The target is a chitin-binding type-3 domain-containing protein from Bifidobacterium.

Target sequence: MFTGFLKDGVVVLSDDGYPIVESAKPEVPPYCKATPSYRMVGGQIIQSWAITPELGRNEAFEHYLTSQILSLDDDRALRYVALFPVWDSNGTEYKTGDRCTYEMVMYRCLADHASQPDCNPKDKPDYWQKVVKA

Starting minibinder sequence: SNRKKFEKFLKMIKKAKTAEEFVNRIVEKYKKKGLEVDEDLKKLLKSVYEFRELYLEPSYEELEKKYKDFLKFQILVRLVKEVLKKINQ

All structures and binding effects described here are predicted, not measured.

The first mutant, K66->M, is a much poorer predicted binder than the starting design. Position 66 lies in binder helix 4, where neither lysine nor methionine keeps steady contact with the target. Even so, the pose shifts: binder S47 and K72 lose hydrogen bonds to target Q68 and N58, respectively, and binder L71 leaves target T66. The contacts do not explain why the shift occurs. The starting design remains the parent sequence, on which the next mutant is built.

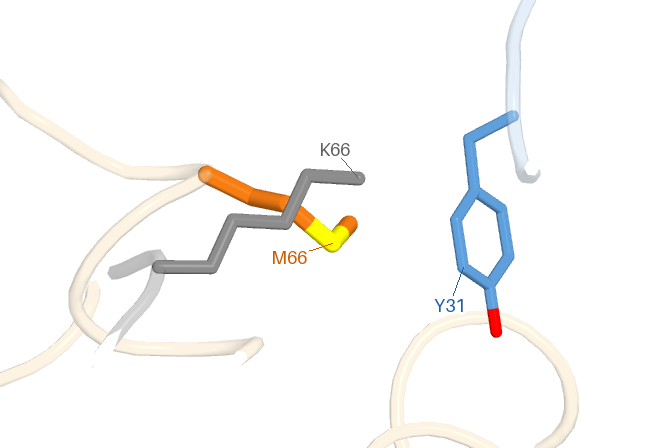
K66->M is shown with target Y31, with the old side chain in gray, the new one in orange and the target in blue. Only one of the repeated predictions is pictured each time, with dashes for its possible hydrogen bonds; the text counts only contacts that most of the models share.

With F51->Y + E53->W, both in helix 3, predicted binding is reduced. Binder F51 rests against target R57, A60 and F61, whereas the tyrosine meets P30 and Y64. Binder E53 forms a salt bridge with target R57, which the uncharged tryptophan exchanges for packing against target C32, P53 and A60. Either the relocated ring or the lost charge pair could be responsible, and neither mutation is kept.

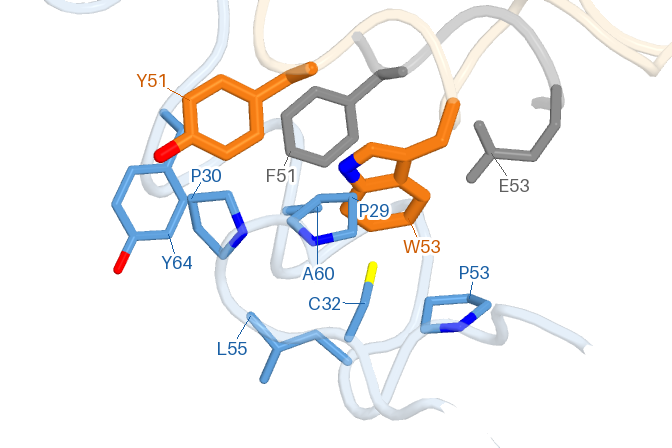
F51->Y + E53->W is shown among target P30, C32, P53, A60 and Y64.

K72->S, in helix 5, is predicted to be helpful. The lysine hydrogen-bonds to target N58 and lies against F61 and E62. Serine gives up N58 but keeps the other neighbors, adds target L65, and hydrogen-bonds to E62 through both its backbone and its side chain. Elsewhere, binder R78 gains a hydrogen bond to the backbone of target F84, while binder Y55 loses touch with target F61. A small polar residue may let this helix settle more snugly against the target. The mutant becomes the parent sequence.

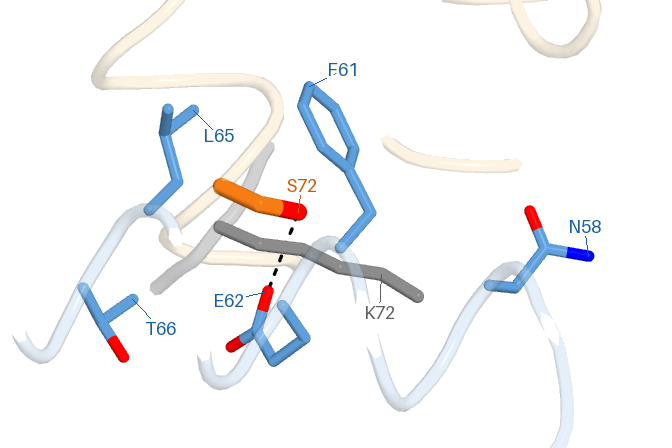
K72->S is shown with target N58, F61, E62, L65 and T66.

D38->L + F51->W is far inferior by the score. Binder D38, in a loop, makes a salt bridge with target R79 and a hydrogen bond to Y80. Leucine can supply neither and simply leans on R79. Tryptophan at binder position 51 still touches target A60, F61 and Y64, but trades R57 for Y31. Losing the aspartate's polar interactions is a plausible cost, though the bulkier ring may also contribute. Both mutations are dropped.

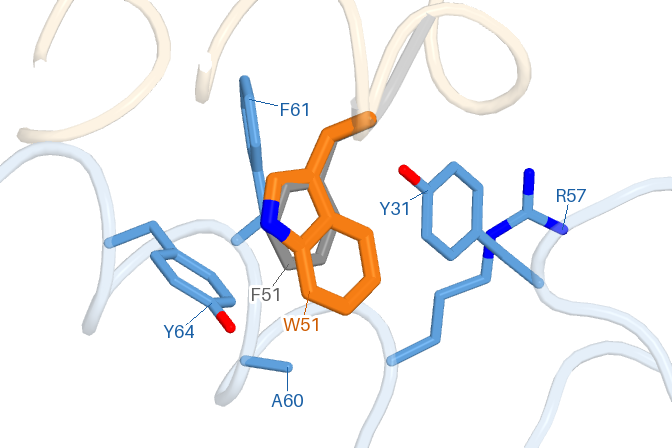
F51->W is shown with target Y31, R57, A60, F61 and Y64, with the old binder laid onto the new pose.

F51->Y alone leaves predicted binding essentially unchanged. The tyrosine stays against target R57, A60 and F61, giving up only Y64, so the site appears to tolerate an added hydroxyl. This suggests that the earlier F51->Y + E53->W mutant suffers from the tryptophan or from the combination, although its parent sequence lacks S72. Phenylalanine is retained.

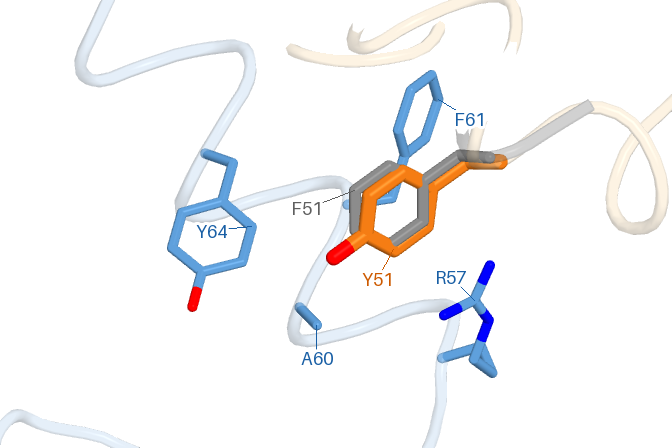
F51->Y is shown beside target R57, A60, F61 and Y64.

The S72->F mutant is a poorer predicted binder. Phenylalanine still touches target F61 and E62, but the serine's hydrogen bonds to E62 and its contact with L65 disappear. Since lysine and phenylalanine both fare worse than serine, this helix 5 position seems to suit a small side chain that can donate a hydrogen bond to the target's carboxylate. The parent sequence keeps S72.

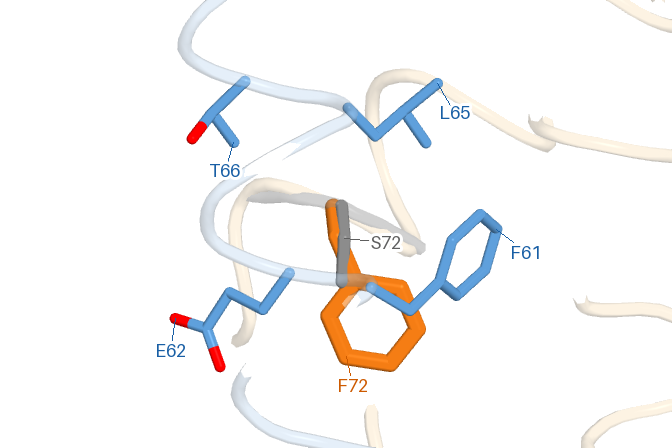
S72->F is shown with target F61, E62, L65 and T66.

E82->R, farther along helix 5, is predicted to be harmless but brings no gain. The glutamate rests on target A82, while arginine reaches target Y80 and hydrogen-bonds to the backbone of target R79. That a charge reversal matters so little suggests that this position does not depend on a particular charge. The mutation is not carried forward.

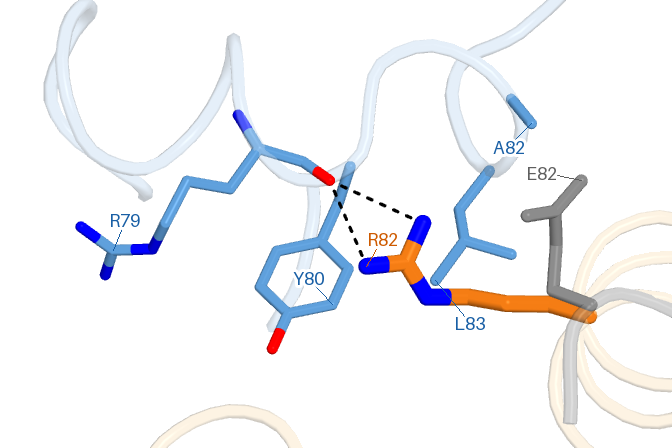
E82->R is shown near target R79, Y80, A82 and L83.

Predicted binding is reduced by E53->S. This helix 3 residue keeps target R57 as its partner, but their salt bridge becomes a hydrogen bond from a neutral hydroxyl. With no other contact changing, the likely cost is the lost attraction between glutamate and the positively charged arginine. That reading also fits the mutant containing E53->W, and E53 stays.

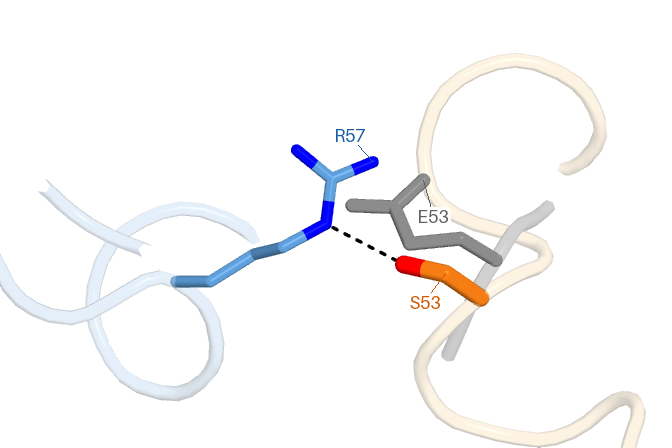
E53->S is shown next to target R57.

S47->T, also in helix 3, gives a better predicted binder. Serine offers only a hydrogen bond to target Q68. Threonine preserves that bond and, with its extra methyl group, also nestles against target F61, L65 and Q68. Binder L44 loses its contact with target L65 and its backbone hydrogen bond to Q68, and binder Y67 no longer rests on target N58, but the new packing apparently outweighs these losses. T47 joins S72 in the parent sequence.

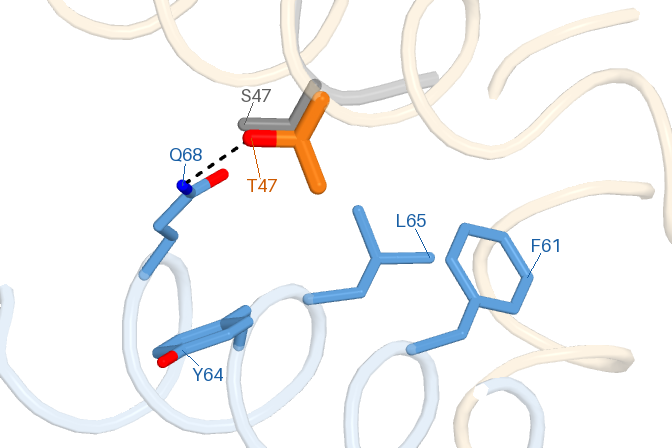
S47->T is shown among target F61, Y64, L65 and Q68.

When F51->Y is made in this updated parent sequence, predicted binding is again about the same. As before, the ring keeps target R57, A60 and F61 and lets go of Y64. The shared aromatic ring seems to do the work, with the hydroxyl adding no evident benefit, and F51 remains.

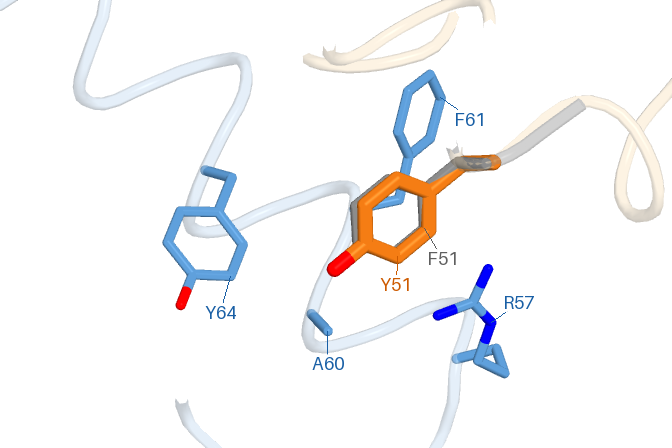
F51->Y is shown with target R57, A60, F61 and Y64.

R78->L, in helix 5, is roughly level with the parent sequence by the score. Leucine maintains the arginine's packing against target L83 but cannot replace its hydrogen bond to the backbone of F84. Meanwhile, binder Y67, F70 and S72 pick up contacts with target N58, E62 and L65, respectively, and binder E82 parts from target A82. The gains and losses may cancel, or the hydrogen bond may simply matter little. The leucine is not adopted.

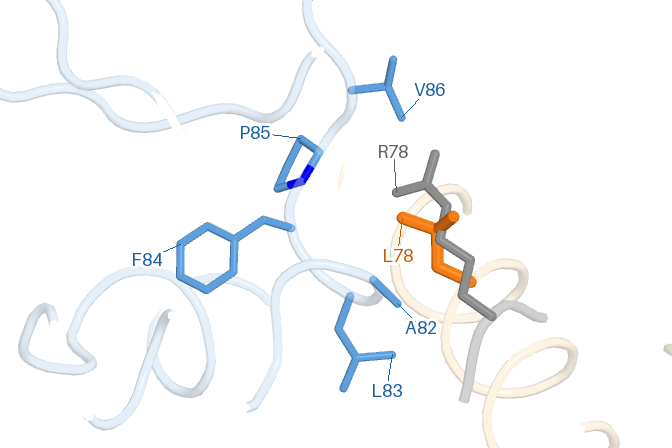
R78->L is shown alongside target A82, L83, F84, P85 and V86.

Predicted binding is improved by K11->E + R78->K. Position 11, in binder helix 1, has no steady target contact with either side chain. At position 78, lysine does what arginine does, lying against target L83 and hydrogen-bonding to the backbone of F84. Binder Y67, F70 and S72 gain the same contacts as in the R78->L mutant, which shows no improvement, so the contacts do not readily explain this result. Neither mutation can be credited separately, and both enter the parent sequence.

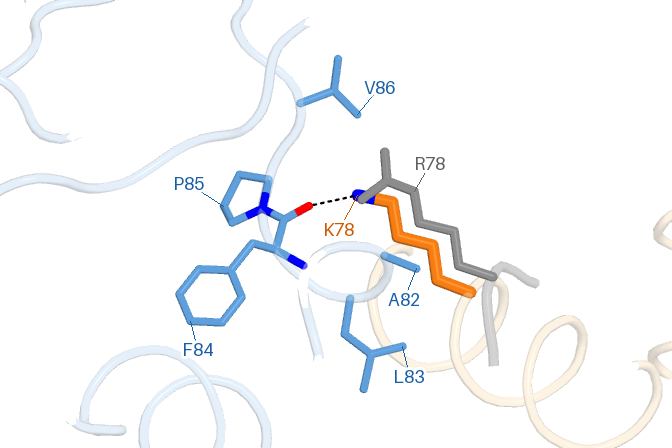
R78->K is shown with target A82, L83, F84, P85 and V86.

V48->N + L76->Y is predicted to be very harmful. In the parent sequence, V48 in helix 3 sits against target L65, and L76 in helix 5 only grazes target F61 and L65. The mutant cannot be placed reliably on the target, so its contacts are unknown. Asparagine brings a polar amide to a hydrophobic spot, and tyrosine may crowd the space that leucine fills; either could disturb the interface or the binder's own fold. The pair is discarded.

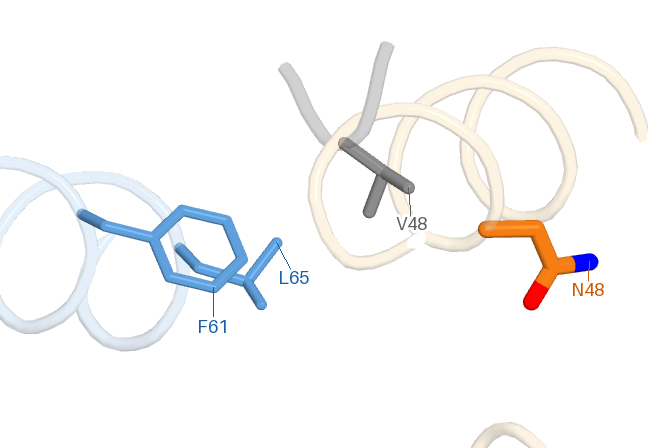
V48->N is shown with target F61 and L65, with the mutant laid onto the pose of the parent sequence.

D40->E makes a far poorer predicted binder. The aspartate, early in helix 3, touches target L72 and forms a salt bridge with target R76. Glutamate has the same charge and is just one methylene longer, yet no dependable binding arrangement emerges for it. The site may require the shorter reach, or aspartate may better stabilize the start of the helix, but there are no new contacts to settle the question. D40 is kept.

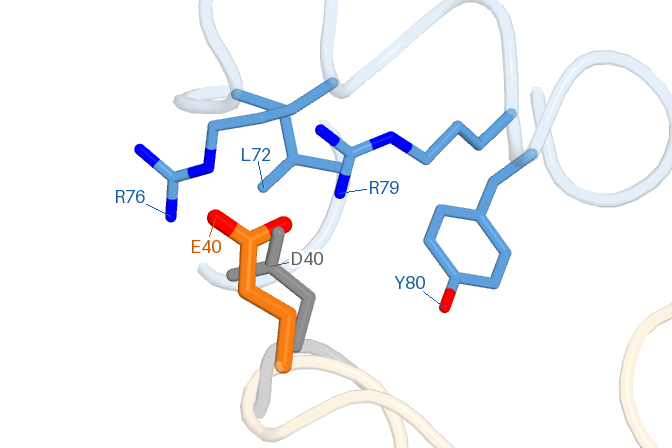
D40->E is overlaid on the pose of the parent sequence, with target L72, R76, R79 and Y80.

With L54->K + F70->L, predicted binding is sharply reduced. Binder L54, in helix 3, fits against target R57, N58 and F61, while binder F70, in a loop, touches target E62. The mutant's position on the target is too uncertain to assign contacts. Lysine would put a positive charge near target R57 and remove a hydrophobic partner from F61, which seems unfavorable, but the loss of the ring at position 70 could matter too. The parent sequence stands.

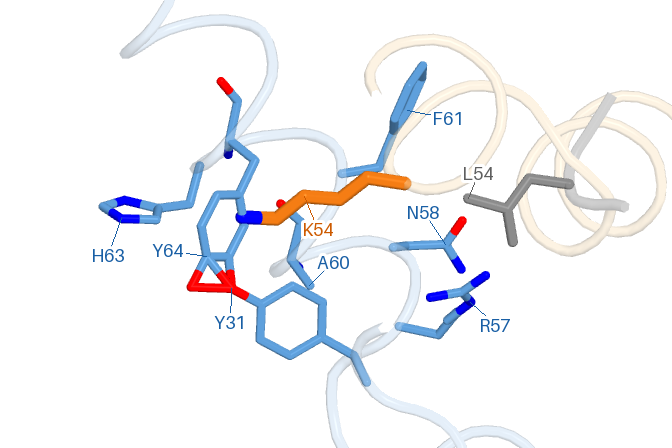
L54->K is overlaid on the pose of the parent sequence, with target residues including R57, N58, A60 and F61.

The reversion T47->S is inferior by the score. Serine retains the hydrogen bond to target Q68 and touches Y64, but lacks the threonine's packing against L65 and Q68. Binder L44 recovers its backbone hydrogen bond to target Q68, while binder L71 loses contact with target P85. Threonine thus comes out ahead in both directions of the exchange, supporting the inference that its methyl group fills useful space. T47 stays.

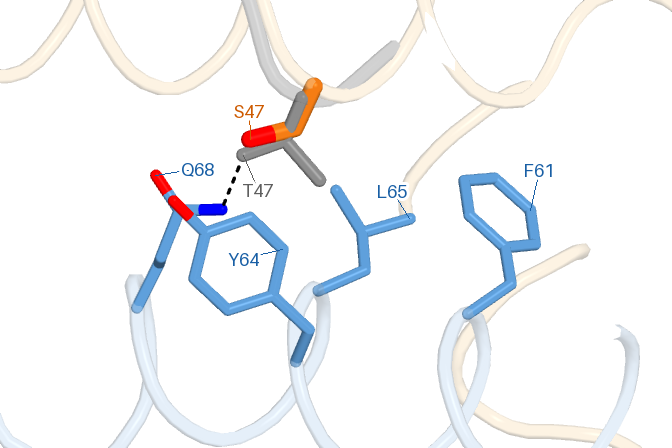
T47->S is shown among target F61, Y64, L65 and Q68.

The best design overall carries K11->E + S47->T + K72->S + R78->K. It is a far better predicted binder than the starting design, and its interface is modelled with confidence.

Final sequence: SNRKKFEKFLEMIKKAKTAEEFVNRIVEKYKKKGLEVDEDLKKLLKTVYEFRELYLEPSYEELEKKYKDFLSFQILVKLVKEVLKKINQ

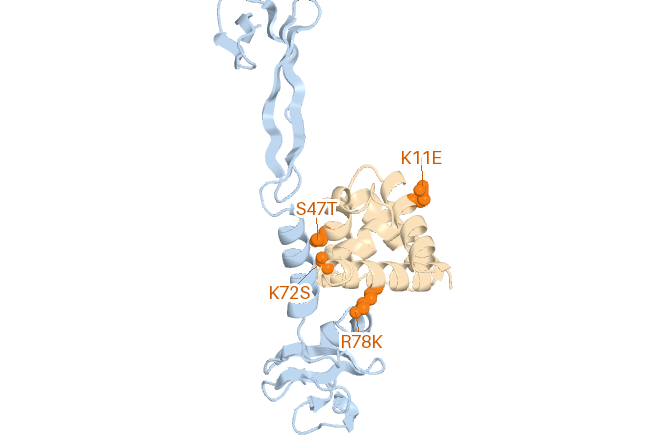
The whole final complex is shown with the target in pale blue, the binder in pale orange and the side chains that differ from the start as orange spheres.

For this target, the predictions favor a binder whose helices 3 and 5 cover the hydrophobic surface around target F61, L65, I69 and L83. Binder L44, V48, F51, L54, I75 and L79 supply much of that cover, and position 51 accepts either phenylalanine or tyrosine. The clearest gains come from small hydroxyl-bearing residues that combine packing with a hydrogen bond: threonine at binder position 47, facing target L65 and Q68, and serine at position 72, facing target E62.

Around this surface, the predictions favor acidic residues opposite the target's arginines: aspartate at binder position 40 for R76, glutamate at 53 for R57, and probably aspartate at 38 for R79, though that position is only changed as part of a pair. Binder positions 78 and 82 are more permissive, tolerating leucine and arginine, respectively, while E11 and K78 are supported only as a combination.

The predictions argue against lengthening binder D40, removing the charge of E53, shrinking T47 to serine or placing a large residue at 72. They also disfavor methionine at 66, even though that position has no steady target contact. Polar or charged replacements for V48 and L54, and tryptophan at 51, call for caution as well, although each is seen only alongside a second mutation.